Student: The target is gluconokinase, with this sequence: MGVAGSGKSTVAEALRDQLGLTMAEGDDFHPKANIEKMSHGIPLTDSDRRPWLEVINRWMLGRNALGESTVVSSSALKRSYRDILRKDVPVFFIHLVGTQELIQKRLSERKGHFMPPALLPSQFADLQPLEPDEPGIEVCVEGSSEDMVRRSIAAVKAHAEREESPTSEATAEQADKSLESSETK

The starting minibinder is: PLNENSPLNRFEFDRPGDPAVLTAIFDFVTGRYWLRRNDDEAVEVTFFQLKELMGPDANEFIDMLYG

Predicted starting complex, target first:
């Protein structure tokens, strides 16, 4: 998860390639109604996003039922979106975190990329950081994309190890290992 | 013709086997999509034409616009 330009697809591709996860791009799941809005340049509302996020959630459920672990790229900026995505699915969020200044600088260093002045600030205004009761971790985007990727993979592996070893978390739930996160070892 | 004074989102991308620099453009005033080849005059295109041309790069472009 994270704002545009944070590196979501880069991290998702690395998790797919290095951990053997089944990857999807979240934007590939938009229903026809949303695609029609986009084709006319019409902004999406929270009401438009709900059925989109529900399709992603059902896709993850279906892959898990086949024994597959997944990785999905999605901005997931609001808590309510994340709650839809994780419904009945063990999801671990990797929030790719950077300041607006850092992300704007990285976007401007990408030759020929330009966001209008209000676009990135509006995403930061929408962003609700991960709350303590949400399963996830923040990964700083500072440094090279290779560093960000390494930190993200390390976080996934550490999370997977914690789910397999509930003794260090004696207060951990019934430790139902069949409900582990979407990442695997 | 594209209004260069509009609030524009511009996204440069490359295609395999094409030496040109391509720019996907979205005009927030008109809600229309444009394609520019190098520094040539931008040509109006559909959202679907851009999505096909951009391939994997379309996901970042869509995320910038529609999050």
């Amino acid at each position: 998860m994270g704002v545009a330009g944070s590196g979501k697809s880069t991290v998702a591709e690395a998790l797919r390639d290095q951990l053997g996860l089944t990857m999807a791009e979240g934007d590939d799941f938009h229903p026809k109604a949303n695609i029609e809005k986009m084709s006319h340049g019409i902004p999406l509302t929270d009401s438009d996003r709900r059925p989109w996020l529900e399709v992603i959630n059902r896709w993850m459920l279906g892959r898990n039922a086949l024994g597959e672990s997944t990785v999905v790229s999605s901005s997931a900026l609001k808590r309510s979106y994340r709650d839809i995505l994780r419904k009945d699915v063990p999801v671990f969020f990797i929030h790719l975190v950077g300041t607006q200044e850092l992300i704007q600088k990285r976007l401007s260093e990408r030759k020929g990329h330009f966001m209008p002045p209000a676009l990135l600030p509006s995403q930061f205004a929408d962003l609700q950081p991960l709350e303590p009761d949400e399963p996830g971790i923040e990964v700083c985007v500072e440094g090279s994309s290779e560093d960000m990727v390494r930190r993200s993979i390390a976080a996934v592996k550490a999370h997977a190890e914690r789910e397999e070893s509930p003794t260090s978390e004696a207060t951990a739930e019934q430790a139902d290992k069949s409900l582990e996160s979407s990442e695997t070892k | 013709p594209l209004n260069e004074n509009s609030p524009l989102n511009r996204f440069e991308f490359d295609r395999p086997g094409d030496p040109a620099v391509l720019t996907a453009i979205f005009d927030f005033v008109t809600g229309r999509y444009w394609l520019r080849r190098n520094d040539d005059e931008a040509v109006e295109v559909t959202f679907f034409q851009l999505k096909e041309l951009m391939g994997p790069d379309a996901n970042e472009f869509i995320d910038m616009l529609y999050g």

Tutor: Everything said here about binding is inferred from predicted structures, and nothing is measured.

Student: Will the target be bound less tightly after Y33H, in the binder's third strand?

Tutor: Yes, far less tightly, by prediction. Y33 hydrogen-bonds to the backbone of target M38, and the shorter histidine may not reach it. No reliable complex emerges, so the starting design stays the parent.

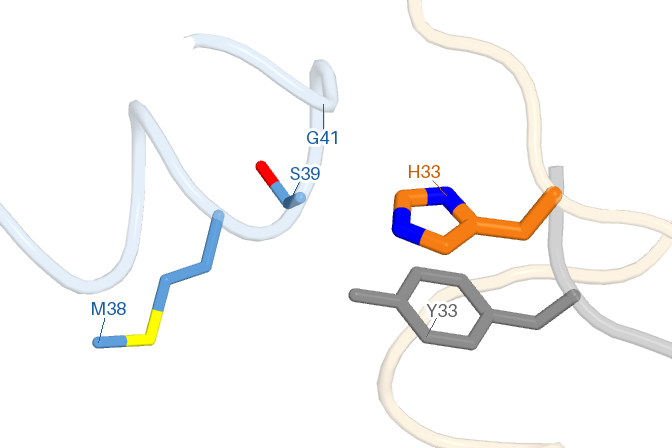
Y33H beside target M38, S39 and G41, with the old side chain gray, the new one orange and target residues blue. Throughout, dashed lines are the polar contacts of just the one model drawn; the description keeps to bonds found in a majority of the models.

Student: Which direction does binding move with F48A in the first helix and Y66W in the second?

Tutor: Sharply downward, in the model. F48 rests against target I35 and S39, while Y66 lies against M38 and L44 and hydrogen-bonds to M38's backbone. Alanine removes a ring and tryptophan replaces a hydroxyl with bulk. The placement becomes uncertain, and either change could be responsible.

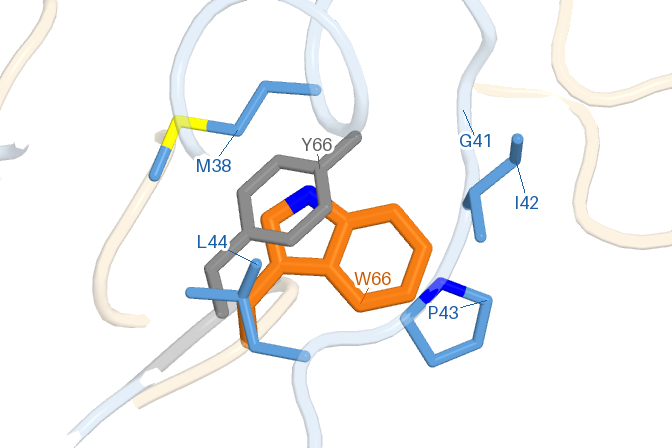
Y66W, laid onto the parent's pose, near target M38, P43 and L44.

Student: Would N9L, in the first strand, be expected to raise or lower binding?

Tutor: Raise it, most likely. N9 touches target P116, whereas leucine settles against M115. A nonpolar side chain probably suits this greasy loop better than an amide. This design becomes the parent.

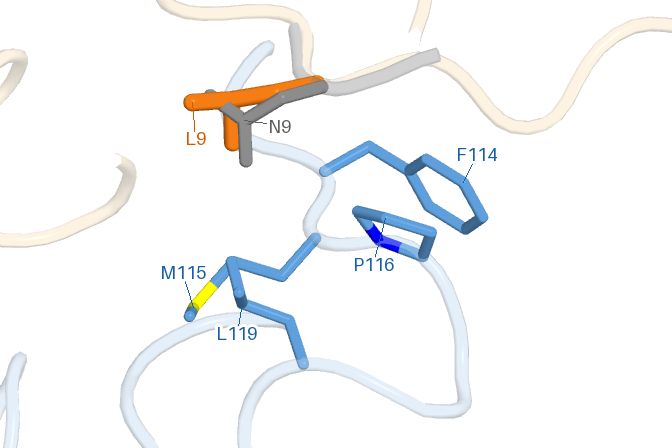
N9L beside target F114, M115 and P116.

Student: Will the target be held less tightly after Y66A?

Tutor: Yes, predicted binding weakens. The backbone hydrogen bond to target R49 survives, but the contacts with M38 and L44 disappear, suggesting the tyrosine side chain matters. Binder M64 gains contact with target L107, apparently too little to compensate.

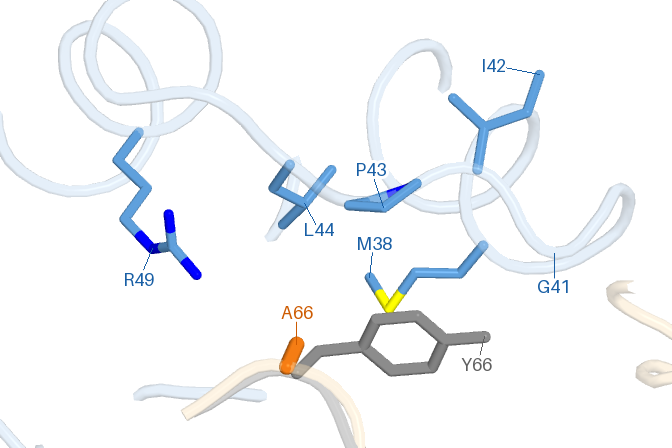
Y66A near target M38, L44 and R49.

Student: Which way does binding move with F48Y?

Tutor: Steeply downward in the prediction, with no dependable pose. Only a hydroxyl is added, so perhaps the spot against target I35 and S39 cannot accommodate extra length or polarity.

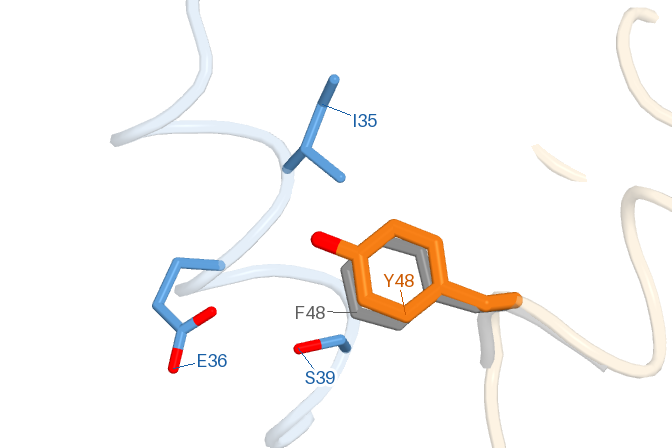
F48Y beside target I35, E36 and S39.

Student: Relative to the parent, should L9M raise or lower binding?

Tutor: Neither; predicted binding is about the same. Methionine keeps target M115 and also reaches P116, without evident benefit. Either nonpolar side chain seems to serve, and the parent keeps leucine.

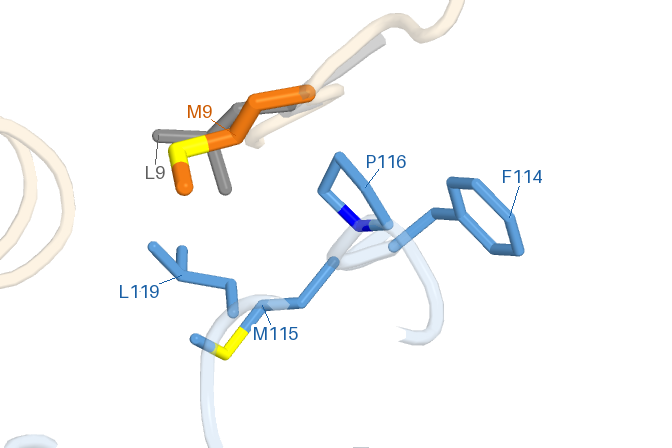
L9M near target M115 and P116.

Student: Is binding looser after L8G, next door?

Tutor: Yes, it is predicted to be looser. L8 only grazes target F114, M115 and P116, and glycine just skims P116. Such faint contacts explain little, but glycine may make the binder's first strand too flexible.

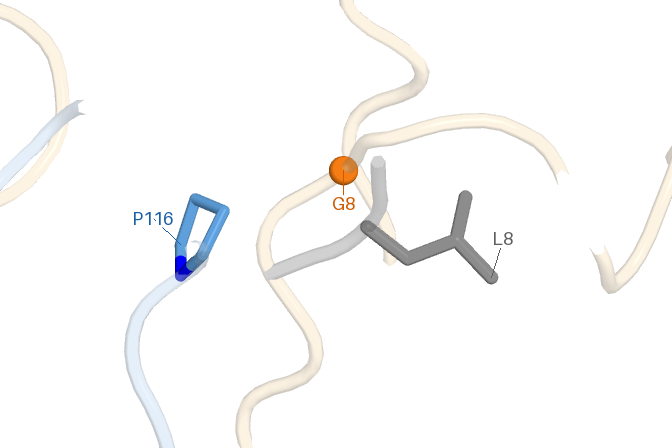
L8G near target P116.

Student: Where does binding go with F26Q in the second strand and D63E in the second helix?

Tutor: Downward, by prediction. F26 lies against target G41, which glutamine hardly reaches. E63 keeps the salt bridge to target K8, remains near the like-charged D27, and adds a backbone hydrogen bond to Q123. Binder L9 also loses target M115. Lost packing may be the cost, but the two changes cannot be separated.

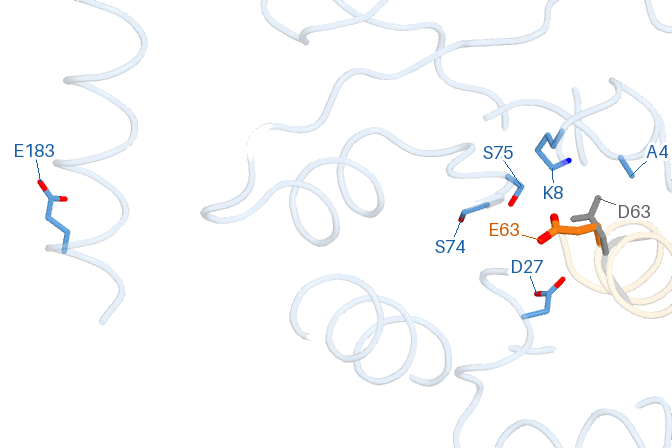
D63E near target A4, K8 and D27.

Student: Would you expect Y66R to raise or lower binding?

Tutor: Lower it greatly, most likely, and no convincing pose is found. Arginine puts a flexible, charged chain where a ring met target M38 and L44, near the positive R49. Together with the alanine result, this suggests the site favors tyrosine's ring and hydroxyl.

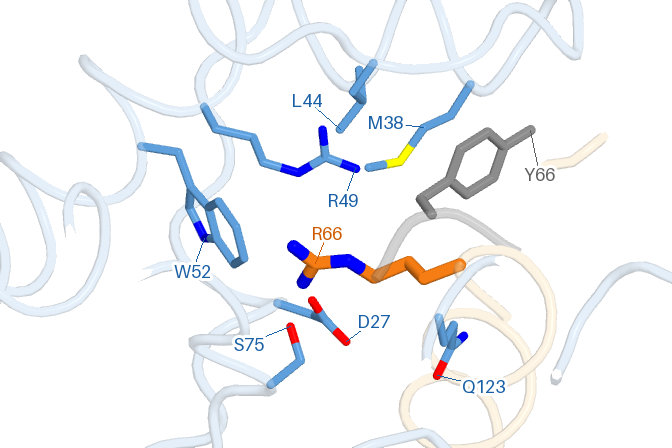
Y66R, laid onto the parent's pose, near target M38, L44 and R49.

Student: Will the target be bound less tightly after F26L together with E60S, in the second helix?

Tutor: Yes, much less tightly in the model, which cannot place the binder with confidence. The changes remove the flat ring over target G41 and the charge that pairs with target R110. Either loss could matter.

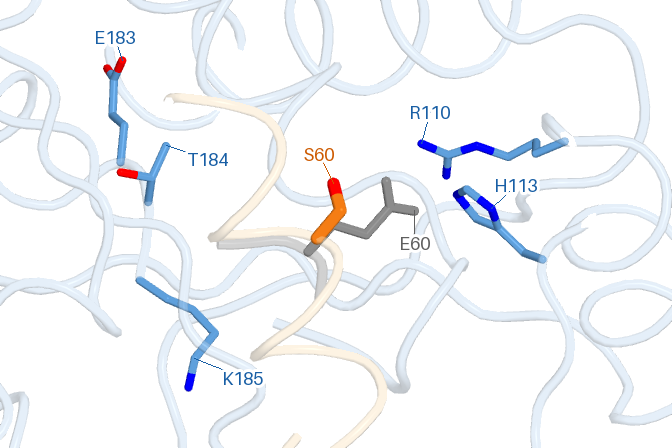
E60S near target R110 and H113.

Student: Which direction does binding take with N59H, in that same helix?

Tutor: Upward, as predicted. N59 touches target E25; histidine keeps that contact, reaches D27 and hydrogen-bonds to it. Binder D63 also no longer sits close to D27. A donor for this acidic patch and less repulsion could both help. This is the new parent.

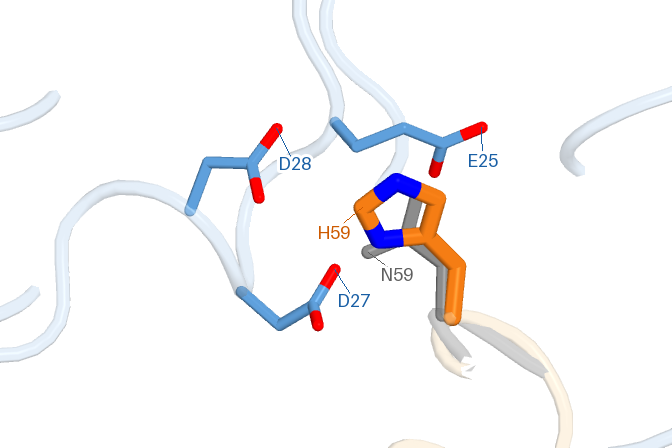
N59H beside target E25, D27 and D28.

Student: Should M64A, further along the helix, raise or lower binding?

Tutor: Lower it considerably, by prediction. M64 touches target A4 in this parent, while alanine makes only a backbone hydrogen bond to Q123. Binder E12 also loses its hydrogen bond to target H113, and binder I62 loses target M38. The methionine may help seat the wider interface.

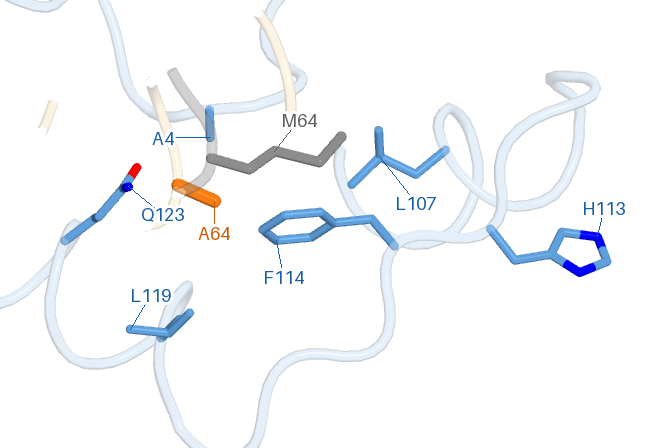
M64A near target A4, L107, H113 and Q123.

Student: Is the target held less tightly after E12R in the first strand and Q49E in the first helix?

Tutor: No, more tightly, the model suggests. R12 keeps the backbone hydrogen bond to target H113 but gives up E12's contacts with K111 and G112. Position 49 makes no lasting contact either way. Binder E60 switches its salt bridge from target R110 to K111, and binder M64 gains target L107. Removing E12 may free K111 for E60, though neither change can be credited alone. Both carry forward.

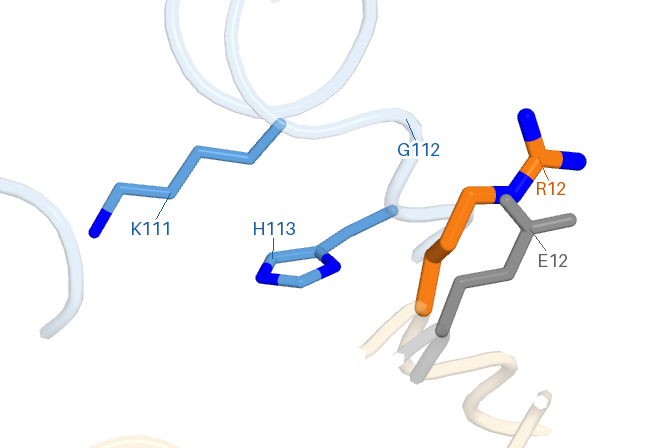
E12R beside target K111, G112 and H113.

Student: Which way does binding move with R32K in the third strand and E52D in the first helix?

Tutor: Nowhere; the prediction stays about flat. Neither position consistently touches the target before or after, and both keep their charge. The parent stands.

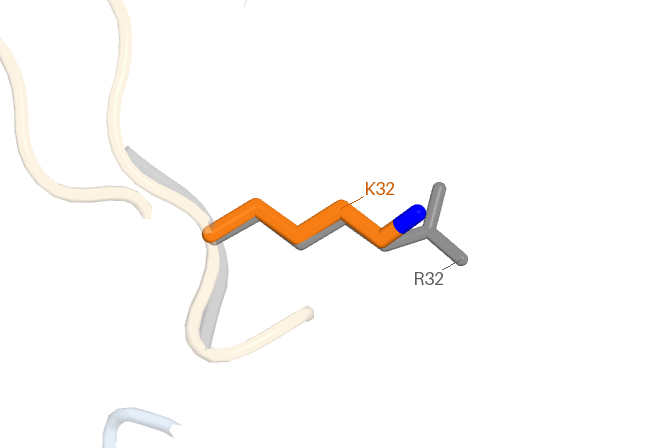
R32K, with no target residue close enough to draw.

Student: Would F26E with F47M, in the first helix, be expected to raise or lower binding?

Tutor: Lower it sharply, most likely, leaving no trustworthy pose. F26 covers target G41, and F47 meets M38 and S39. A charge and a flexible chain may substitute poorly for those rings, though their separate effects are unknown.

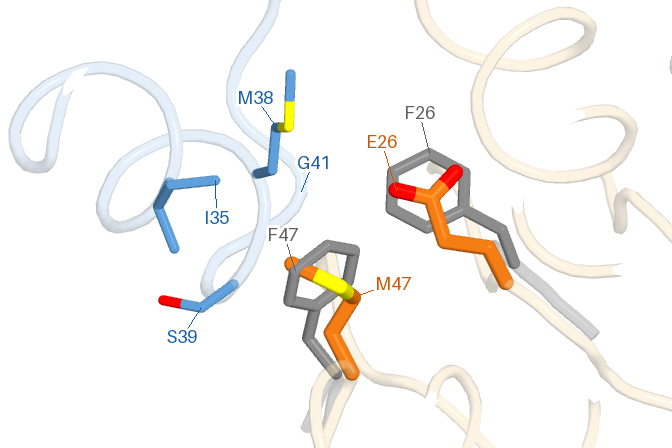
F47M and F26E near target I35, M38, S39 and G41.

Student: Will binding be weaker after F11L, in the first strand, with Y33R?

Tutor: Yes, far weaker in the prediction. L11 still touches target H113, but R33 merely brushes M38 and S39, losing tyrosine's hydrogen bond. Contacts shift elsewhere too: binder F26 leaves target G41, binder R12 loses its bond to H113, and binder E60 regains R110. Since Y33H also fares badly, I suspect position 33, but F11L may contribute.

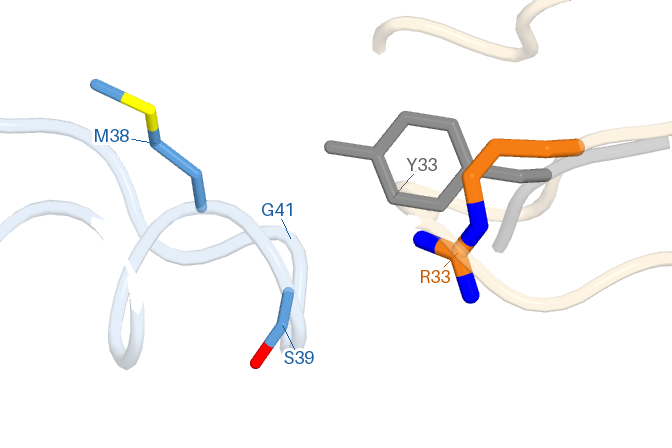
Y33R near target M38, S39 and G41.

Student: Which direction does binding move with G31K, in the third strand?

Tutor: Nowhere much, by prediction. G31 lightly skims target H40 and G41. Lysine rests against G41, as binder Y66 now does, while binder E60 loses its packing against target K111. These shifts may cancel, and the parent keeps glycine.

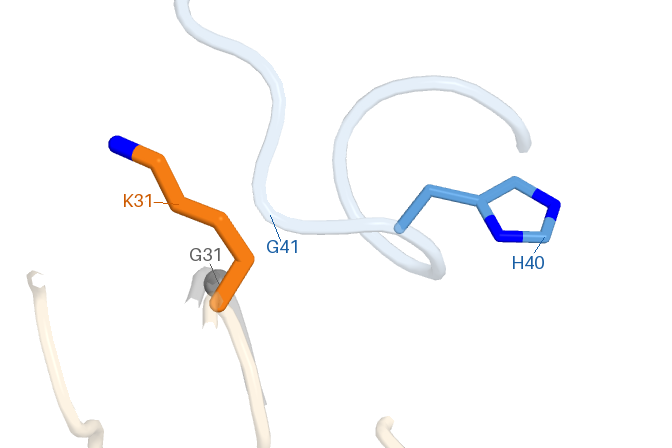
G31K beside target H40 and G41.

Student: Which design is best overall?

Tutor: The one carrying N9L, E12R, Q49E and N59H, which has a confidently modelled interface and is predicted to bind far better than the start: PLNENSPLLRFRFDRPGDPAVLTAIFDFVTGRYWLRRNDDEAVEVTFFELKELMGPDAHEFIDMLYG

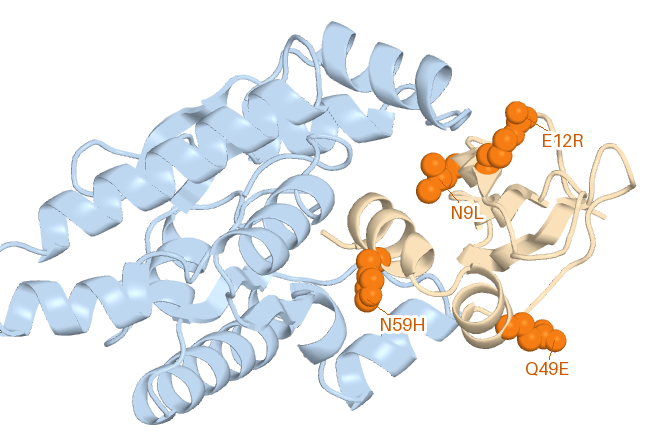
The final complex, with the target pale blue, the binder pale orange and side chains differing from the start as orange spheres.

Student: So what does this target want from a binder?

Tutor: The predictions favor aromatic side chains around target I35 through L44. Keep binder Y33 and Y66, which hydrogen-bond to the target's M38 backbone, and phenylalanine at 48. F26 and F47 look worth keeping too, though they change only in pairs.

Along target H113 to P116, the models favor a strand with backbone hydrogen bonds from binder positions 10 and 12, and leucine or methionine at 9. In the second helix, they favor histidine at 59 for target E25 and D27, and methionine at 64 for the surface around A4 and L107. The best design also pairs binder E60 and D63 with target K111 and K8, and carries R12 with E49.

Avoid glycine at binder position 8, alanine at 64 or 66, histidine at 33, arginine at 66 and probably 33, and even an added hydroxyl at 48. The changes at 31, 32 and 52 make little predicted difference.